Student: The target is a DUF4258 domain-containing protein from the Microgenomates group: MASHQRTYKNIVFTKHAAERMALRSIADHSVWETITYPESVKSEQKQSKRYIKTINGRRHFVVASYLPAEKKYLVVSTWIRGEDDRVPLAWTLITLPFKLLWKIALFIIKRISKL

The starting nanobody, numbered sequentially along its chain, is: QVQLQESGGGLVQAGGSLRLSCAASGNSDNIVYNGWYRQAPGKERELVASIIDDEYINYADSVKGRFTISRDNAKNTVYLQMNSLKPEDTAVYYCAALGLDPSGPGSYYKIDAYYWGQGTQVTVSS

This is the structural model for those sequences.
């Protein structure tokens, strides 16, 4: 999974947002453009807003809260309408056997300790 | 709901040190932002230090090099180490946190609320 830059211009991305941008192929510049020049802004909660902009045929959604003292936008979520997360199948296949092997090892250790 | 409790304030001589603690309780697993603010009599509340996901740290210019913010995720506690204290640092210090609400299907977080502690007094005598 490719890592994303945690800051861009006046934006700080949470770890969750940065990871999701990689999974959804969302550029940090596109998030900045969506916040700075939105087509629509909707209240998400009292202290956050949802910014919406279509860029190159992809409808971007960004949930962010402005931090006045830091003068930064904290981006907590972003997605593209109609697009799913990108998850490498190989990563899933690599990690599952080790989790199972670990559980089997713990079971065997338990049985040996009772002898 | 998250509750924040500050501790570690008190009276200290100029040049001394204090460490403030802010313990989070309740549904505190999704805190992404922690900040320390202070308010002196007759002044507006101002940011002292903030930390996002243990990585992005910001300090007010007046405290750079003297104060250090840190977080212990295992204890859900944020600290403010205050060294080389000056009488100008006298204020009520407030802990703040921003919690995320992981929404169900769709795998996006949104902001739950901004949380504040009740404050702890720091007094620096000359």
């Amino acid at each position: 999974m490719a890592s994303h830059q945690r800051t861009y211009k006046n934006i700080v991305f949470t770890k969750h947002a940065a990871e999701r941008m990689a999974l959804r192929s969302i550029a940090d510049h596109s998030v900045w453009e969506t916040i700075t020049y939105p087509e629509s802004v909707k209240s998400e909660q009292k202290q956050s807003k949802r910014y919406i902009k279509t860029i190159n045929g992809r409808r971007h959604f960004v949930v962010a809260s402005y931090l006045p003292a830091e003068k930064k936008y904290l981006v907590v979520s972003t997605w593209i309408r109609g697009e799913d997360d990108r998850v490498p199948l190989a990563w899933t296949l690599i990690t599952l056997p080790f989790k199972l092997l670990w559980k089997i090892a713990l079971f065997i250790i338990k049985r040996i300790s009772k002898l | 709901q998250v509750q924040l409790q500050e501790s570690g304030g008190g009276l200290v001589q100029a040049g001394g040190s204090l460490r403030l603690s802010c313990a989070a309780s309740g549904n505190s697993d999704n805190i992404v932002y922690n900040g320390w603010y202070r308010q002196a009599p007759g002044k507006e509340r101002e940011l002292v230090a903030s930390i996002i996901d243990d990585e992005y740290i910001n300090y007010a210019d007046s405290v750079k090099g003297r104060f250090t913010i840190s977080r212990d995720n295992a204890k859900n506690t944020v600290y403010l180490q205050m060294n080389s204290l000056k009488p100008e640092d006298t204020a009520v210090y407030y802990c703040a946190a921003l919690g995320l609400d992981p929404s169900g299907p769709g795998s996006y977080y949104k902001i739950d609320a901004y949380y504040w502690g009740q404050g702890t007094q720091v007094t620096v005598s000359s």

Tutor: All structures and outcomes here are computed predictions, not experimental measurements.

Student: Does the replacement Y114K in the binder help or hurt?

Tutor: It is predicted to help. In CDR3, tyrosine only grazes target Q47 and L67, whereas lysine settles against Q47. Binder I111 also gains contact with Q47, although Y108 loses target S77. The slimmer, flexible side chain may fit better here. This variant becomes the working design.

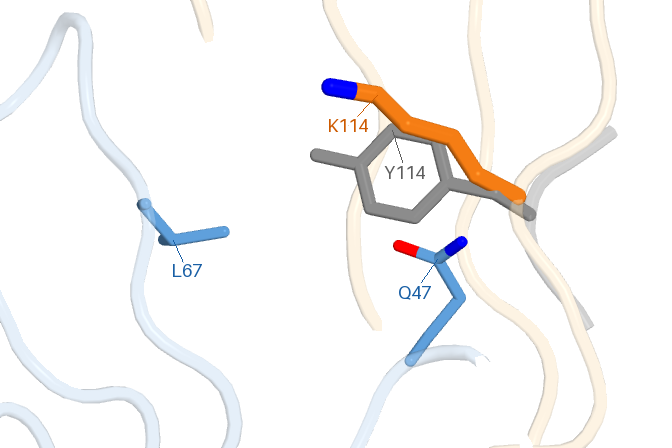
Y114K is shown with the old side chain gray, the new one orange, and target Q47 and L67 blue. Here and below, any dashes link polar atoms that lie close in one sampled model; some don't hold up in repeat predictions, and the text doesn't count them.

Student: Is the S107G variant worth synthesizing for tighter binding?

Tutor: Probably not; predicted binding looks unchanged. This CDR3 serine only brushes target R20, and glycine brushes R20 and S77, so the hydroxyl seems to contribute little. The working design keeps serine.

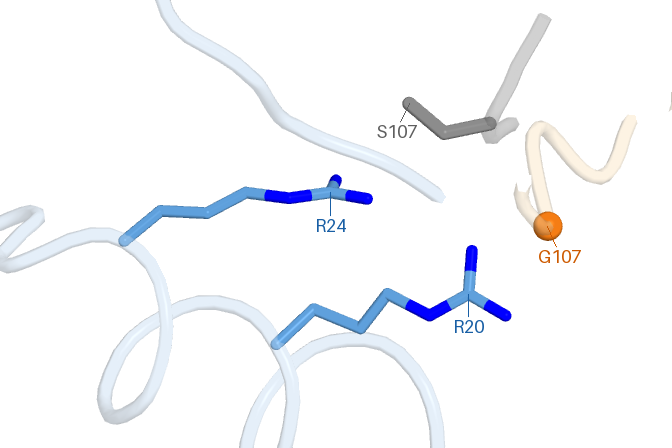
S107G is shown with target R20 and R24.

Student: Do I52V, S107G and I111P together make the binder stick better?

Tutor: No, predicted binding gets worse, so they are dropped. In CDR2, V52 keeps isoleucine's contacts with target V12 and L74, while G107 stays peripheral. In CDR3, P111 retains target S48 and V76 but trades Q47 for V63. Proline may constrain the loop awkwardly, though this variant cannot single out a cause.

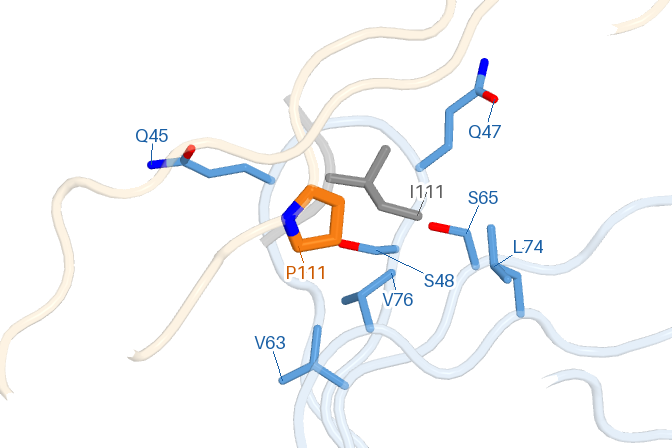
I111P is shown with target Q47, S48, V63 and V76.

Student: Is binding preserved, improved or reduced following I111R?

Tutor: Reduced, in the prediction. Isoleucine nestles against target Q47, S48 and V76, while arginine lies against Q45 instead. New hydrogen bonds from binder D112 to target S48 and S65 do not make up for it. A long, charged side chain probably suits this partly nonpolar spot poorly, and I111 stays.

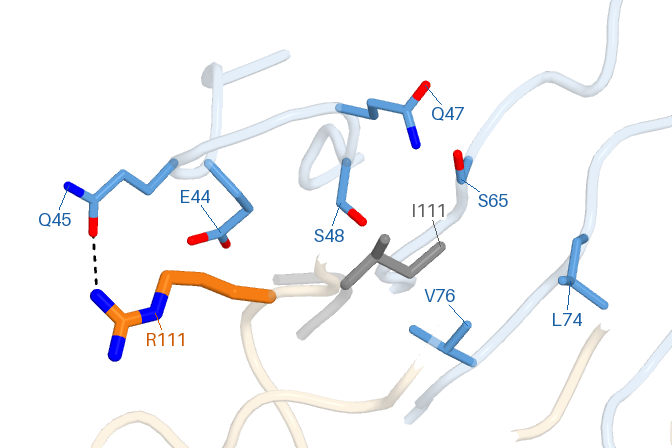
I111R is shown with target Q45, Q47, S48 and V76.

Student: Does combining S50T, Y56G and I111T help or hurt?

Tutor: It is predicted to hurt badly. In CDR2, T50 touches target E70 but lacks serine's hydrogen bond to it, and G56 gives up tyrosine's packing against target T7 and V12. T111 keeps target V76, meets S65 and hydrogen-bonds to S48, but loses Q47. Any of these losses could contribute, and none of the replacements is kept.

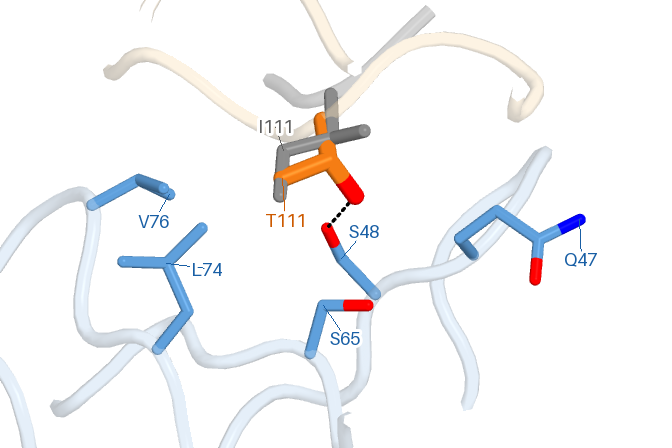
I111T is shown with target Q47, S48, S65 and V76, with the old binder laid onto the new pose.

Student: Is S50D worth making if my goal is tighter binding?

Tutor: No, it is expected to bind far worse. Serine hydrogen-bonds to target E70, whereas aspartate puts a negative charge beside that carboxylate. Binder Y33, in CDR1, also loses its hold on target L67 and E70. Repulsion likely unsettles the whole patch, so S50 stays.

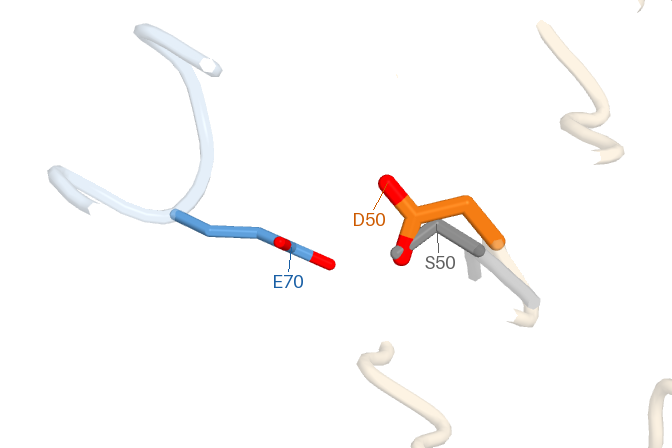
S50D is shown with target E70.

Student: Does E55D make the binder stick better to the target?

Tutor: Yes, it improves predicted binding. This CDR2 glutamate forms a salt bridge with target R6, while aspartate pairs with both R6 and K15. Binder D54 gains a bridge to K15 too, though D53 loses contact with target T14. The shorter acid seems to position the loop's charges better against this basic patch. E55D joins the working design.

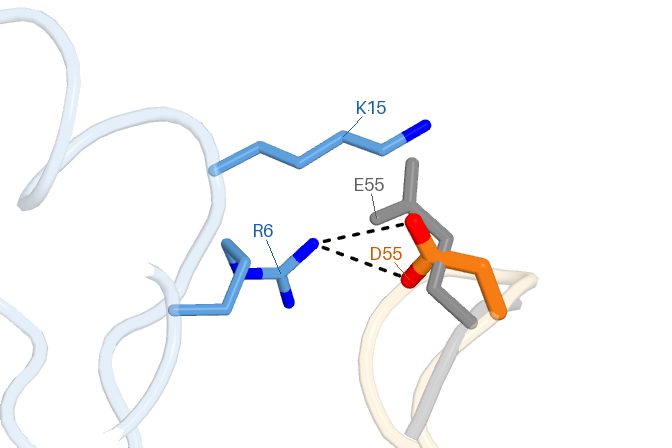
E55D is shown with target R6 and K15.

Student: Is binding preserved, improved or reduced with I52V alone?

Tutor: Preserved, as modelled. Valine maintains the contacts with target V12 and L74 and adds T14, so a slightly smaller hydrophobic residue appears sufficient. That points toward proline as the trouble in the earlier combination. The working design retains I52.

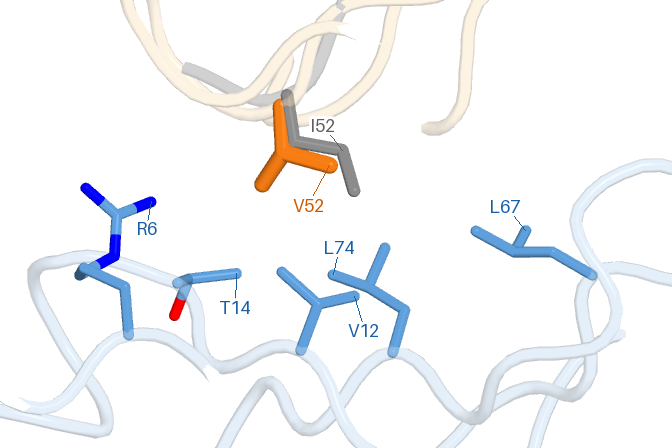
I52V is shown with target V12, T14 and L74.

Student: Does I111N help or hurt?

Tutor: It hurts predicted binding and is discarded. Isoleucine rests against target Q47, S48, S65 and V76, but asparagine merely skims Q45. Binder D112 gains a hydrogen bond to target S48, while K110 loses contact with Q45. Asparagine is close to isoleucine in size, which suggests that nonpolar character and shape matter here.

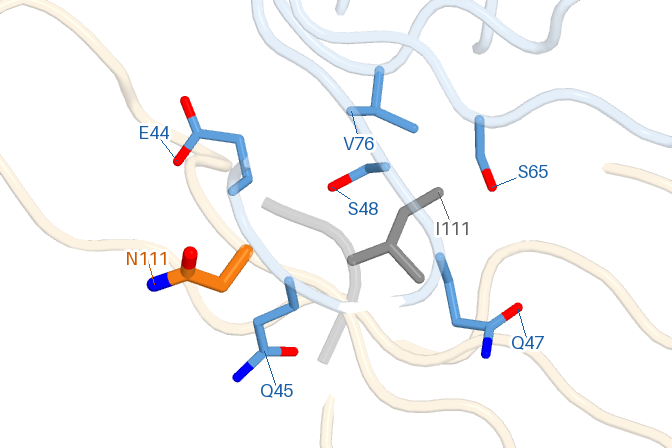
I111N is shown with target Q45, Q47, S48, S65 and V76.

Student: Is a variant with N34T, D53E and K110T worth synthesizing?

Tutor: Yes, likely worth it: predicted binding improves, and all three enter the working design. Position 34 in CDR1 has no stable target contact either way. In CDR2, E53 keeps aspartate's salt bridge to target R6 and hydrogen bond to the K15 backbone, and also reaches T14. In CDR3, T110 still lies against target E44 and Q45, without lysine's salt bridge to E44.

Elsewhere, binder V32 meets target L74, and I111 gains a backbone-to-backbone hydrogen bond with Q47 while leaving S65. Binder D55 loses its bridge to K15. A closer fit may outweigh the lost charge pairs, but no single replacement can take the credit.

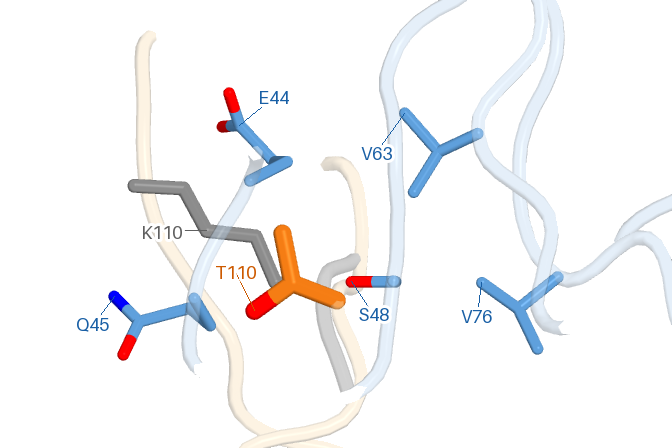
K110T is shown with target E44 and Q45.

Student: Does I52D make the binder hold on more tightly?

Tutor: No, predicted binding is much worse, so I52 remains. Isoleucine covers the nonpolar target residues V12 and L74. The aspartate variant cannot be placed reliably on the target, so its contacts are unknown, but burying a charge against that patch would plausibly be costly.

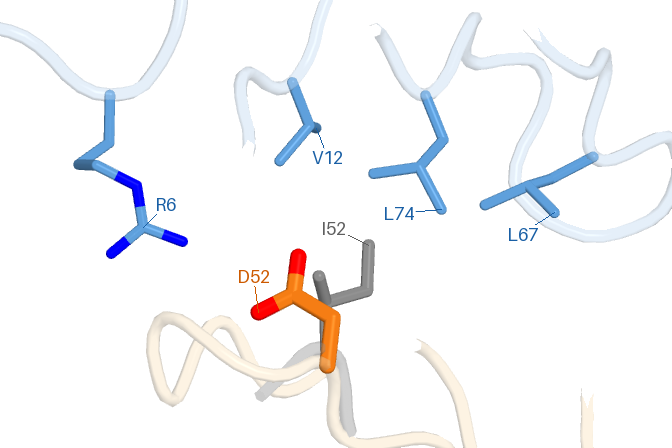
I52D is shown with target V12 and L74, with the variant laid onto the earlier design's pose.

Student: Is binding preserved, improved or reduced following G106K?

Tutor: It is predicted to be preserved. Neither glycine nor lysine at this CDR3 position makes lasting contact with the target, which may be why the added bulk and charge matter little. The working design is unchanged.

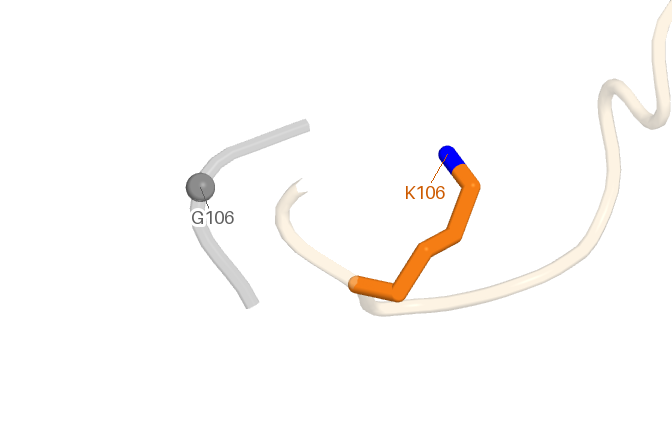
G106K is shown with the old binder laid onto the new pose and no target residue near enough to draw.

Student: Does N58T help or hurt?

Tutor: Neither, by the prediction. Both small polar side chains lean on target E70 from CDR2, so they seem interchangeable. N58 stays.

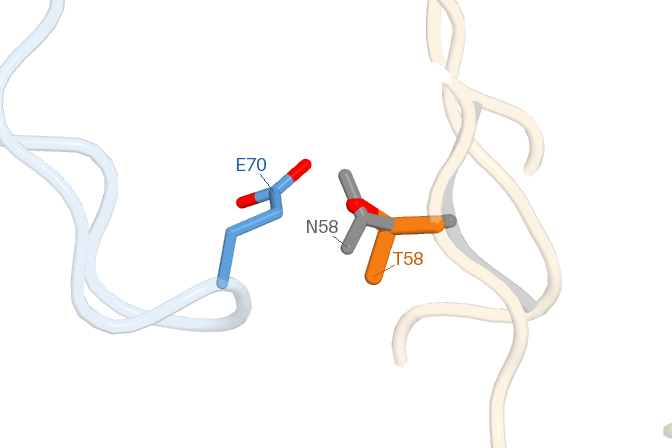
N58T is shown with target E70.

Student: Is combining D101Q, G106K and S107G worthwhile for tighter binding?

Tutor: Probably not; computed binding is about the same, and these CDR3 replacements are left out. Position 101 still just grazes target Q45, and 106 stays clear. G107 turns a faint contact with target H16 into a backbone hydrogen bond. That gain may be offset as binder Y108 loses target V63 and its hydrogen bond to E44, and I111 loses its backbone bond with Q47.

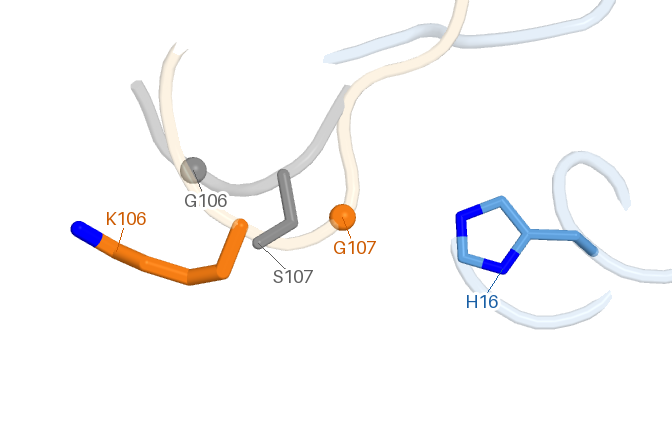
S107G and G106K are shown with target H16.

Student: Does S103V make the binder stick better?

Tutor: No, predicted binding stays roughly where it is. This CDR3 serine hardly reaches target Q45, and valine finds no steady partner, so its nonpolar surface apparently goes unused. Binder V32 also slips off target L74. The replacement is not adopted.

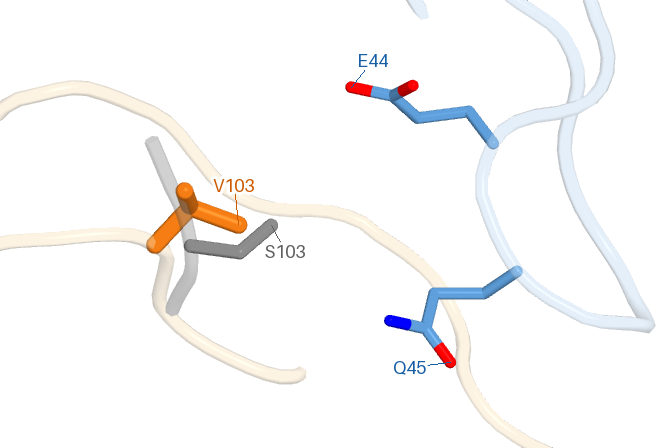
S103V is shown with target E44 and Q45.

Student: Is binding preserved, improved or reduced after E53G?

Tutor: Preserved, according to the prediction. Glycine gives up glutamate's contacts with target R6, T14 and K15 and only brushes Q5, while binder D54 and D55 lose their salt bridges. In exchange, binder V32 meets target T14, I52 meets L67, and the D54 backbone bonds to Q5. Rearrangement may compensate, but the contacts do not fully explain the result. E53 stays.

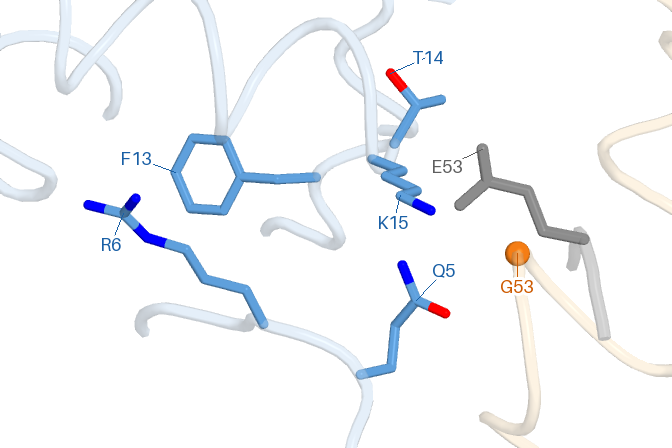
E53G is shown with target Q5, R6, T14 and K15.

Student: Do Y33W, Y108V and Y109V together help or hurt?

Tutor: They are predicted to hurt, so the tyrosines remain. W33 keeps target L67 and the hydrogen bond to E70, but no longer packs against E70. In CDR3, V108 retains target W79 while losing E44 and V63. V109 keeps its backbone bond to target S77 but loses H16 and V76. Valine may be too short to span these surfaces, though the three effects cannot be separated.

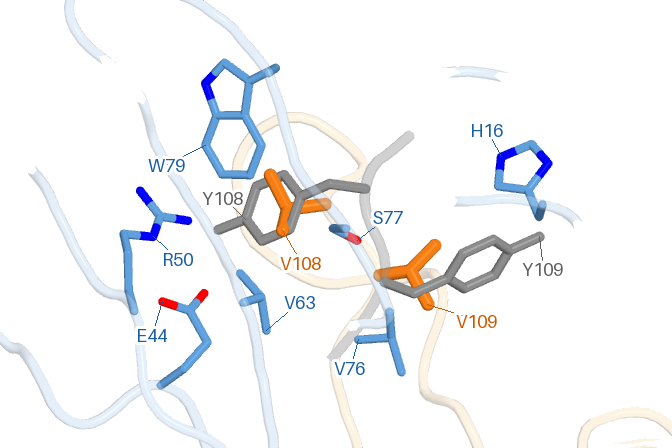
Y108V and Y109V are shown with target H16, E44, V63, V76, S77 and W79.

Student: Is the Y56Q variant worth synthesizing?

Tutor: Probably not; modelled binding looks unchanged. Tyrosine lies across target T7 and V12, while glutamine keeps only V12, suggesting that the ring and the T7 contact are dispensable. The working design keeps Y56.

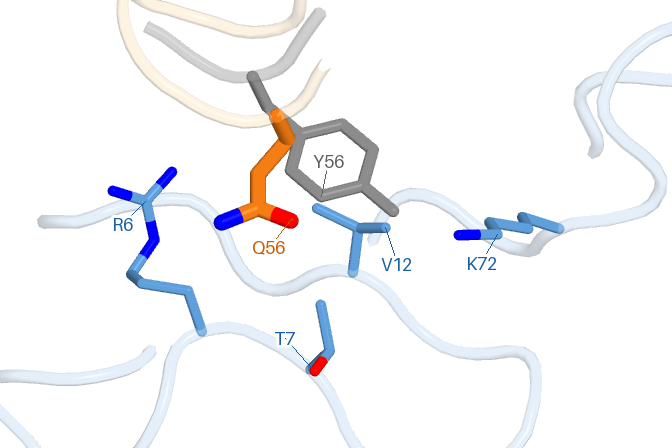
Y56Q is shown with target T7 and V12.

Student: Which design comes out best overall?

Tutor: The one carrying Y114K, E55D, N34T, D53E and K110T. It is predicted to bind far better than the start, with a confidently modelled interface. Its sequence is: QVQLQESGGGLVQAGGSLRLSCAASGNSDNIVYTGWYRQAPGKERELVASIIEDDYINYADSVKGRFTISRDNAKNTVYLQMNSLKPEDTAVYYCAALGLDPSGPGSYYTIDAKYWGQGTQVTVSS

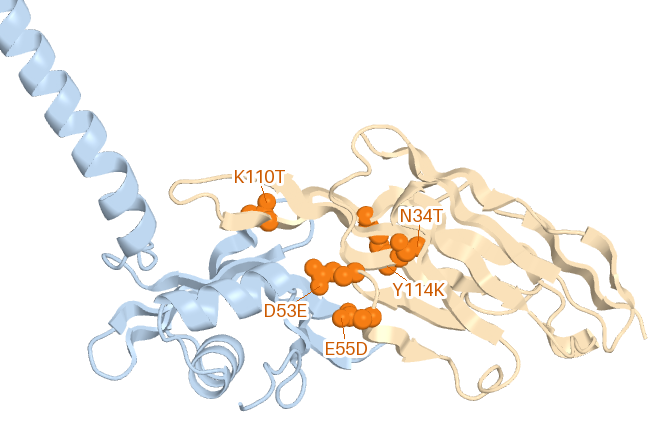
The final complex is shown with the target pale blue, the binder pale orange, and side chains that differ from the start as orange spheres.

Student: What does this target want from a binder?

Tutor: The predictions favor branched hydrophobic residues at two binder positions: isoleucine or valine at 52 against target V12 and L74, and isoleucine at 111 against target Q47, S48 and V76. Target E70 appears to suit neutral hydrogen-bond donors, supplied by binder S50 and Y33. Facing target R6 and K15, they favor an acidic CDR2 with aspartate at 55, although the acid at 53 is dispensable. In CDR3, they favor lysine over tyrosine at 114 and, less certainly, large aromatics at 108 and 109.

They argue against aspartate at 50 or 52, and against charged or polar residues, and probably proline, at 111. The replacements tried at the peripheral binder positions 101, 103, 106 and 107 offer no predicted gain.